User: The target is a heme-binding protein from Cytophagales, possibly just one domain of it.

Target sequence: MTLSNPFLLINALICVTTLAQAQVRTTYQLTQESCKKIAAASIKYAVDNAAPGGSVAIVDAGGHLLYLERMDGTFAQAAEVSYQKARSAALFKKETKGFEDNINGGRFALTTVGPVMLQGGFPILYKGEVIGAIGVSGAKTADQDTEIAKAGASTKLD

Starting 82-residue minibinder: DEEVLVFPAPGGPDRPYPQPFRFRGREYIAVPIRRDGELKVAAFERGDPDNARVYPAEPEDRYLTALFRDEDDDPLLLVFEF

The predicted pose of the binder on its target:
Amino acid sequence: MTLSNPFLLINALICVTTLAQAQVRTTYQLTQESCKKIAAASIKYAVDNAAPGGSVAIVDAGGHLLYLERMDGTFAQAAEVSYQKARSAALFKKETKGFEDNINGGRFALTTVGPVMLQGGFPILYKGEVIGAIGVSGAKTADQDTEIAKAGASTKLD
Amino acid sequence: DEEVLVFPAPGGPDRPYPQPFRFRGREYIAVPIRRDGELKVAAFERGDPDNARVYPAEPEDRYLTALFRDEDDDPLLLVFEF
Repeated sequence: MTLSNPFLLINALICVTTLAQAQVRTTYQLTQESCKKIAAASIKYAVDNAAPGGSVAIVDAGGHLLYLERMDGTFAQAAEVSYQKARSAALFKKETKGFEDNINGGRFALTTVGPVMLQGGFPILYKGEVIGAIGVSGAKTADQDTEIAKAGASTKLD
Repeated sequence: DEEVLVFPAPGGPDRPYPQPFRFRGREYIAVPIRRDGELKVAAFERGDPDNARVYPAEPEDRYLTALFRDEDDDPLLLVFEF
């Protein structure tokens, strides 16, 4: 009886097939050419909307820096802050404005979690996948930082 | 006779960048915030953000100021320079 139990063999086969998963997958990655195109769109938006300055940082999906351009006349700290905003958007796969809105609304614990929780970071998507992010600092207002980031992030990638 | 503490605030006071400081042997964090179009300063003891106090803040030229008070009501003038 135990040597020929078909229910044990069927269940073992089903368990094997349901536990089989892909161990790796392909992903999309930003190129330097894509970063330059995205940054140019953000900088054009900043100029067209009379921003007094801006620093644009683009990171990969892991939050590592790929490209940074600080417009002339932009305060120096904006370079680092733009990178940190991009990093947060990549790591959380979401726009960073919500984090700042929550801090302004009283959730001050967000200031203590490590990643920068300031608005101006926006994920870059390709075919529904977050493949990196952009961060902007040094515009006239924090809301303008976000709009400049969105302008770059809206760039169509082929 | 008021003590004064100045923070650099690059990018202006409408960005809630946290600023750590010490006062009377305790560690605090001060955060400039914007609420209902007004600038304010939140402050709380490090590790205790749920007990924050929110102070009125006065913008003047390149400064934002708020009068912080600790648990003993001892004052400290916080100045954010941008």

What is the site like?

Expert: Its helices carry Val81, Glu100, Ile103, Asn104, Phe108, Thr111, Thr112 and Asp145, flanked by Ser137 on a strand and loop residues such as Phe75, Leu118 and Thr141. All structures and binding effects here are computed, not measured, and reflect how a predictive model rates the interface. Each step makes substitutions in the incumbent, the best binder so far; the contact partners belong to the target.

User: The first step combines p.Pro10Val, p.Arg15Lys and p.Arg35Leu. What happens?

Expert: Pro10 rests on target Phe75 and Gln77. Arg15 forms a salt bridge with Asp145, while both arginines hydrogen-bond to target backbone, at Thr141 and Asn104 respectively. The trio is predicted to be severely damaging. No reliable pose emerges, and no single substitution can be blamed.

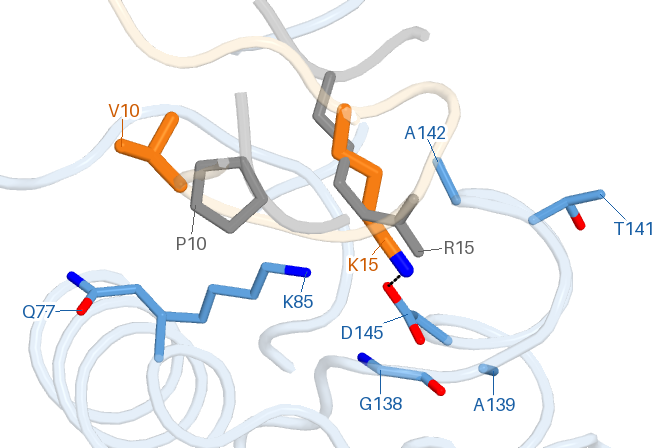
p.Arg15Lys and p.Pro10Val near Gln77, Lys85 and Asp145, with old side chains gray, new ones orange and target residues blue. Only one of the repeated predictions is pictured each time, with dashes for its possible hydrogen bonds; only those that persist from model to model count as bonds in the text.

User: What about p.Ile33Phe with p.Phe44His?

Expert: Both strand residues contact target Phe108, with Ile33 also reaching Asn104 and Phe44 reaching Thr112. The variant is far inferior by the score. Its placement is uncertain; extra bulk at 33 or polarity at 44 may spoil a hydrophobic fit.

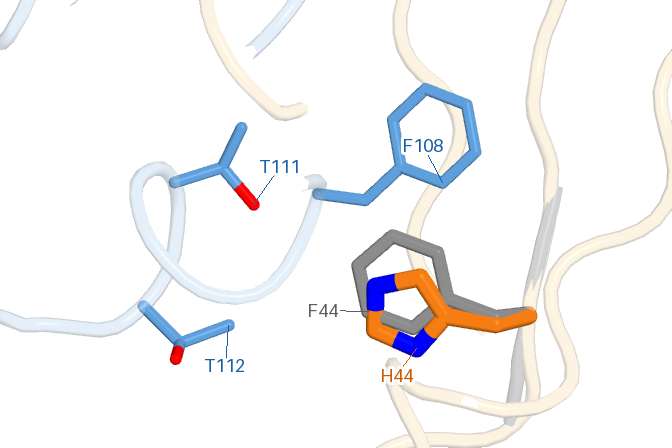
p.Phe44His overlaid on the earlier pose, beside Phe108, Thr111 and Thr112.

User: And p.Pro16Gln, p.Arg35Lys and p.Ala52Val?

Expert: Pro16 lies against target Glu100, Ile103 and Leu118, Arg35 bonds to Asn104's backbone, and Ala52 meets Phe108. These changes are predicted to be very damaging, with no dependable pose to explain why.

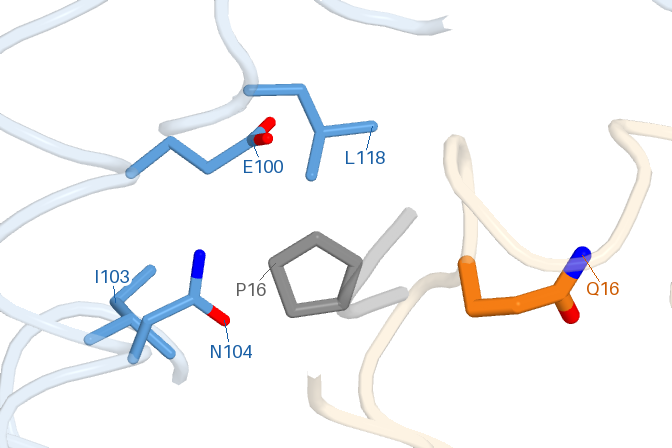
p.Pro16Gln overlaid on the earlier pose, near Glu100, Ile103 and Leu118.

User: Next come p.Asp14Gln, p.Ala42Ser and p.Phe44Leu.

Expert: Asp14 grazes target Glu100, while Ala42 and Phe44 flank Phe108. By the score, this is greatly inferior. The model cannot place it with confidence, perhaps because a hydroxyl and a lost ring weaken the nonpolar surface facing Phe108.

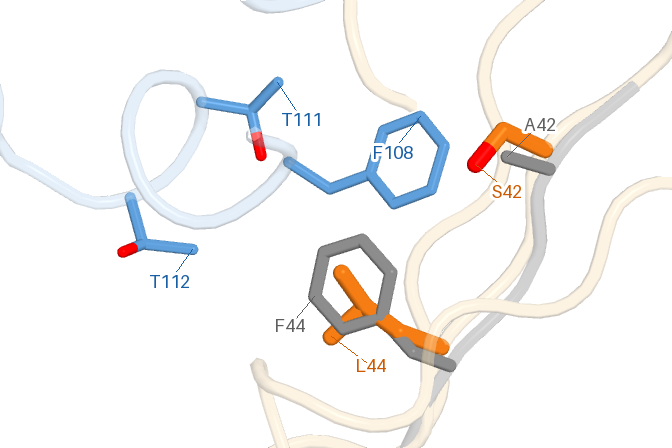
p.Phe44Leu and p.Ala42Ser overlaid on the earlier pose, around Phe108 and Thr112.

User: What does p.Ile33Gln do alone?

Expert: Ile33 sits against target Asn104 and Phe108. Replacing it is predicted to be severely damaging. The pose becomes unreliable, suggesting that a polar amide cannot replace this branched hydrocarbon.

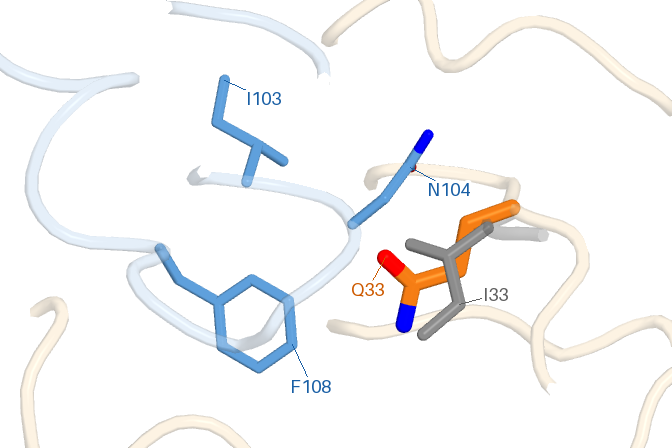
p.Ile33Gln beside Ile103, Asn104 and Phe108.

User: And p.Pro49Ile?

Expert: Pro49, in a loop, touches target Phe108 and Ala109. Isoleucine is far inferior by the score. No firm pose results, although it is also hydrophobic, so proline's shape or backbone restraint probably matters.

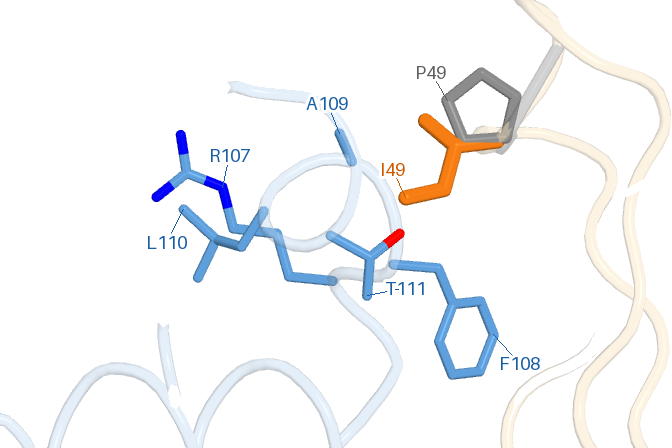
p.Pro49Ile overlaid on the earlier pose, near Phe108 and Ala109.

User: How about p.Tyr17Phe, p.Phe44Leu and p.Pro49Ala?

Expert: Tyr17 leans on target Leu118, and the other two adjoin Phe108. The set is predicted to be highly damaging, leaving the pose unresolved. Leu44 recurs in a poor variant, but again with companions.

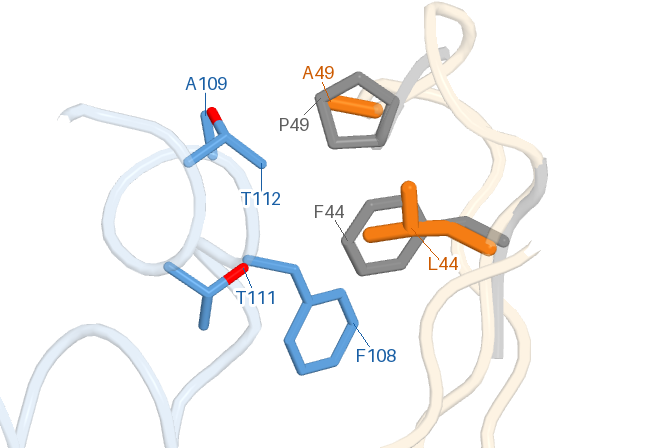
p.Phe44Leu and p.Pro49Ala overlaid on the earlier pose, by Phe108, Ala109 and Thr112.

User: What follows from p.Gly11Arg with p.Arg15Asn?

Expert: Gly11 skims target Phe75. Arg15 contacts Thr141, Ala142 and Asp145, but lies near the like-charged Lys85. The pair is predicted to be tolerated, with about the same result, so the starting design stays. Arg11 still skims Phe75, Asn15 brushes Leu118, and binder Pro49 loses Phe108. The salt bridge seems dispensable, perhaps offset by repulsion from Lys85.

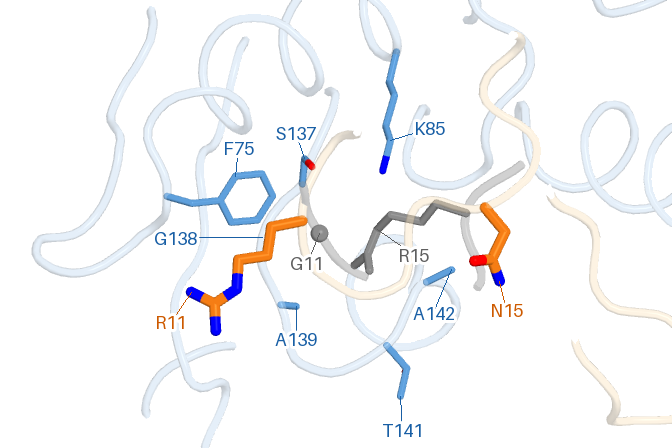
p.Arg15Asn and p.Gly11Arg near Phe75, Lys85 and Thr141.

User: Then p.Arg15Glu with p.Arg35Trp?

Expert: These replace the arginines bonded to target Asp145 and Asn104. The result is inferior by the score. Without a trustworthy pose, an acid near Asp145 and a bulky ring near Asn104 are only suspects.

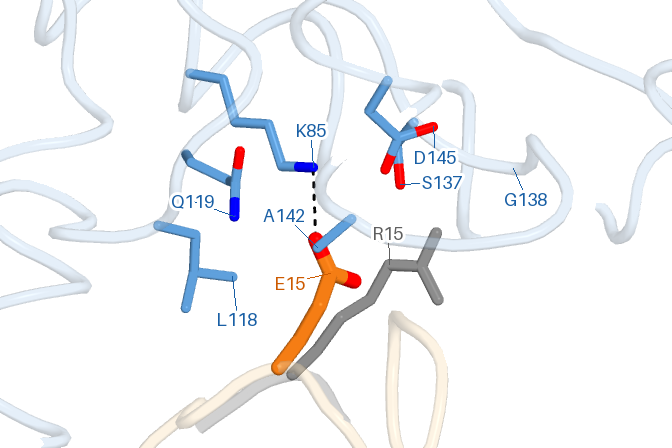
p.Arg15Glu near Lys85, Leu118 and Asp145.

User: And p.Arg15Ser with p.Arg35Gln?

Expert: The same arginines go, with their links to target Asp145 and Asn104. This pair is predicted to be advantageous and becomes the incumbent. Ser15 only brushes Leu118, while Gln35 preserves the hydrogen bond to Asn104's backbone. Removing positive charge near Lys85 may help, though neither substitution is isolated.

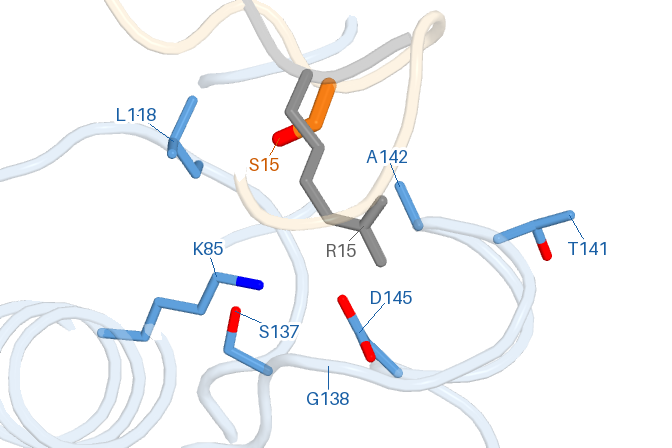
p.Arg15Ser among Lys85, Leu118, Thr141 and Asp145.

User: What about p.Gly11Ser and p.Ile29Thr?

Expert: Gly11 lightly contacts target Phe75 and Ala142, and Ile29 grazes Thr112. The variant is superior by the score, so both are carried forward. Ser11 brushes Leu118 and Thr29 has no persistent partner, which does little to explain the gain.

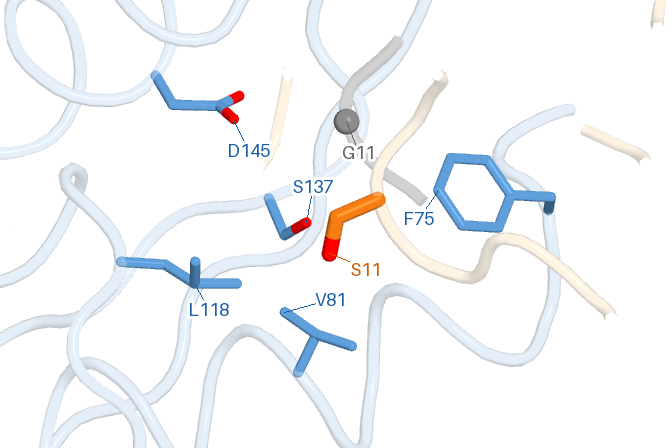
p.Gly11Ser near Phe75, Val81, Leu118 and Ser137.

User: How does p.Pro16Asn fare?

Expert: Pro16 covers target Glu100, Ile103 and Leu118. The change is predicted to be strongly damaging. Asn16 keeps the first two contacts and hydrogen-bonds to Asn104, but loses Leu118. Burying a polar amide beside Ile103 may cost more than the bond returns.

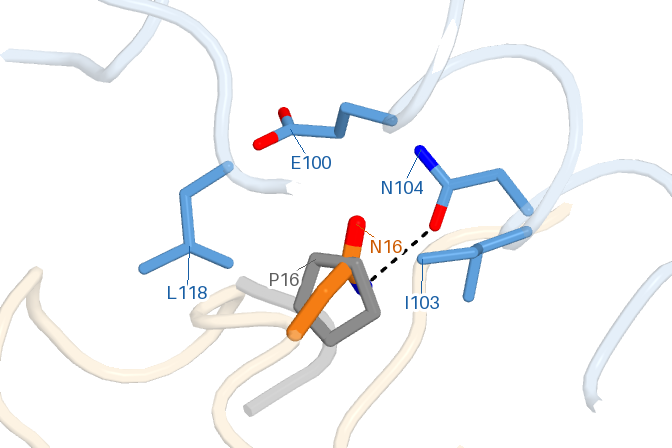
p.Pro16Asn beside Glu100, Ile103, Asn104 and Leu118.

User: And p.Ala52Tyr?

Expert: Ala52 touches target Phe108 from a loop. Tyrosine is inferior by the score. It still meets Phe108, but binder Val54 no longer does, so the large ring probably crowds out a neighbor.

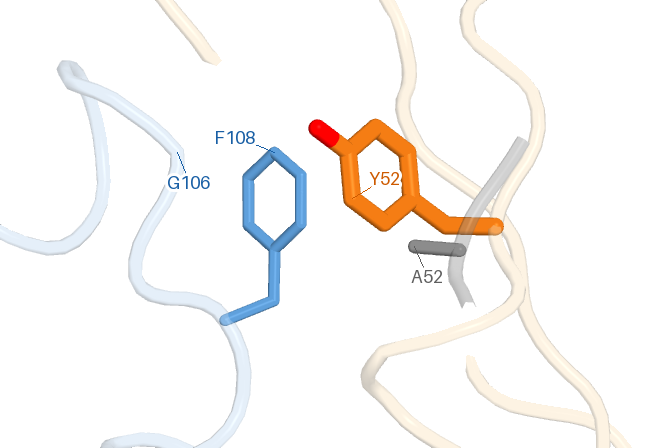
p.Ala52Tyr near Gly106 and Phe108.

User: What of p.Pro16His, p.Pro49Arg and p.Ala52Ser?

Expert: Pro16 meets target Glu100, Ile103 and Leu118, Pro49 now touches Ala109, and Ala52 meets Phe108. The combination is predicted to be severely damaging. No credible pose remains, possibly because three small nonpolar contacts turn polar or charged.

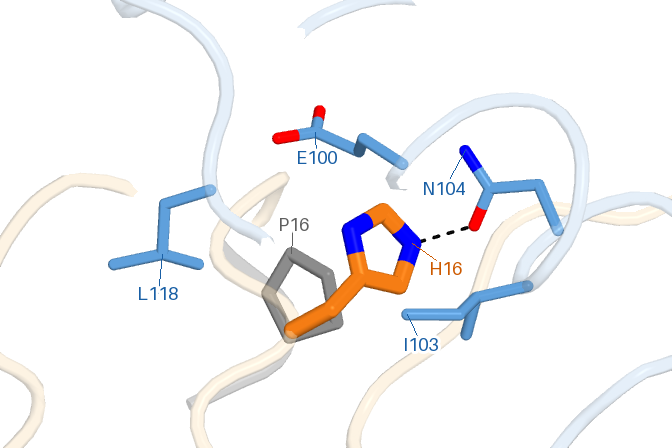
p.Pro16His overlaid on the earlier pose, by Glu100, Ile103 and Leu118.

User: Next are p.Gly12Pro, p.Pro16Ala and p.Phe82Gln.

Expert: Gly12 and Phe82 have no steady partners, while Pro16 retains its three. By the score, this set is superior, and it becomes the incumbent. Pro12 settles against target Lys140 and Thr141, and Gln82 grazes Lys140. Ala16 keeps Glu100 and Ile103 and adds a backbone hydrogen bond to Glu100, plausibly through the amide hydrogen that proline lacks. Binder Asp14 gains Thr141 and Pro49 regains Phe108. The credit cannot be divided.

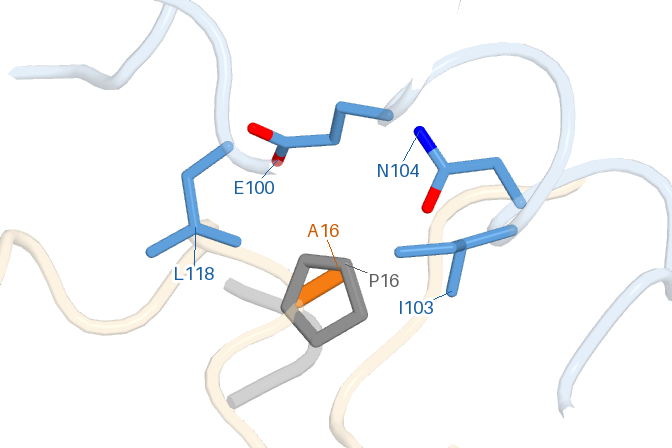
p.Pro16Ala beside Glu100, Ile103 and Leu118.

User: And p.Pro12Thr on that background?

Expert: Pro12 rests on target Lys140 and Thr141. Threonine is predicted to be advantageous and is kept. It stays against Thr141 and hydrogen-bonds to Ser137, Asp145 and the Gly138 backbone, while binder Ser11 gains Val81. Its hydroxyl and backbone amide likely satisfy polar groups that proline cannot.

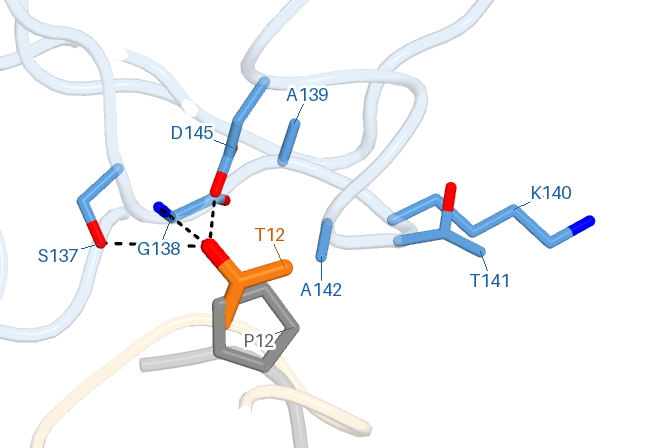
p.Pro12Thr among Ser137, Gly138, Thr141 and Asp145.

User: What does p.Val31Ala do?

Expert: Val31, on a strand, presses against target Thr111. Alanine is far inferior by the score. The pose turns uncertain, suggesting that valine's two methyl groups fill necessary space.

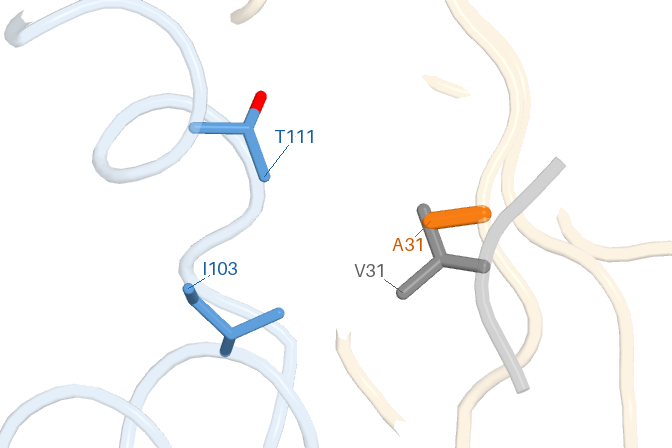
p.Val31Ala near Ile103 and Thr111.

User: How about p.Ala9Tyr with p.Ala42Gln?

Expert: Ala9 touches target Phe75, and Ala42 touches Phe108. Enlarging both is predicted to be very damaging. The model finds no convincing placement; either side chain might collide with its aromatic partner.

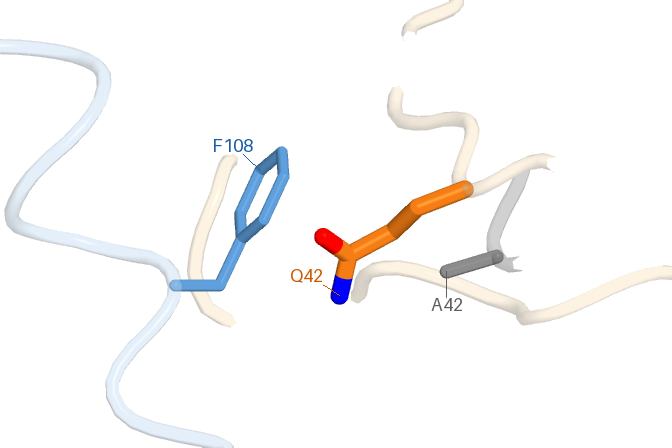
p.Ala42Gln beside Phe108.

User: And p.Ser15Pro with p.Arg34Met?

Expert: Ser15 lightly contacts target Glu100, Leu118 and Ala142, and Arg34 bonds through its backbone to Asn104. The variant is much inferior by the score, so the incumbent stands. Met34 retains that bond, and Pro15 skims Glu100, Asn104 and Leu118. However, binder Ser11 and Thr12 lose their bonds to Ser137, and Thr12 loses Gly138. Proline may distort the loop, though methionine could contribute.

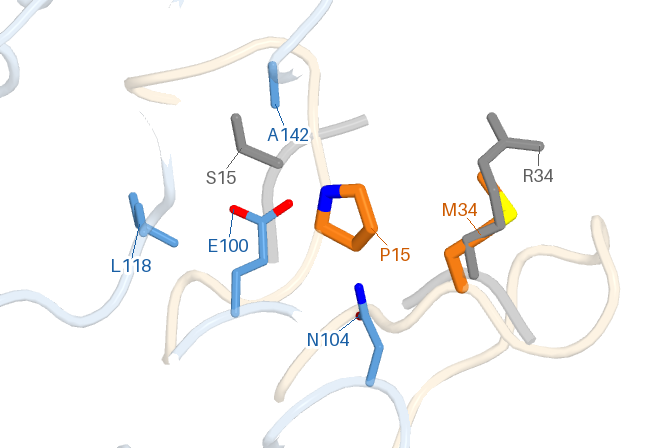
p.Ser15Pro and p.Arg34Met near Glu100, Asn104, Leu118 and Ala142.

User: Which design is best overall?

Expert: It carries p.Gly11Ser, p.Gly12Thr, p.Arg15Ser, p.Pro16Ala, p.Ile29Thr, p.Arg35Gln and p.Phe82Gln. It is far superior to the start by the score, with a confidently predicted interface.

Final sequence: DEEVLVFPAPSTPDSAYPQPFRFRGREYTAVPIRQDGELKVAAFERGDPDNARVYPAEPEDRYLTALFRDEDDDPLLLVFEQ

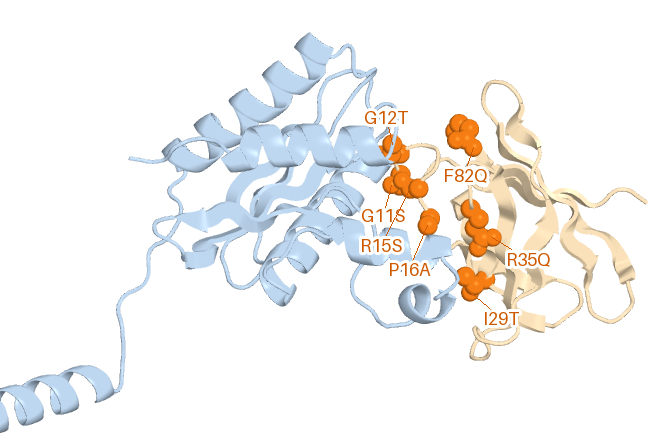
The final complex, with the target pale blue, the binder pale orange and side chains that differ from the start as orange spheres.

User: So what does this target want from a binder?

Expert: The predictions favor a snug nonpolar cradle for target Phe108, formed by binder Ile33, Ala42, Phe44, Pro49, Ala52 and Val54, with Pro18 and Val31 against Thr111. Single substitutions support branched hydrophobic residues at 31 and 33, proline at 49 and a small residue at 52. Evidence for 42 and 44 comes only from combinations.

They also favor small polar residues, Ser11 and Thr12, bonding around target Ser137, Gly138 and Asp145. Binder Ala9 and Tyr17 cover target Phe75 and Leu118, compact Ala16 meets Glu100 and Ile103, and Gln35 and the backbone of 34 hold Asn104. A small neutral residue serves at 15, with no need for the salt bridge. The predictions argue against added bulk or polarity around Phe108, a smaller residue at 31, asparagine at 16 and, less certainly, proline at 15.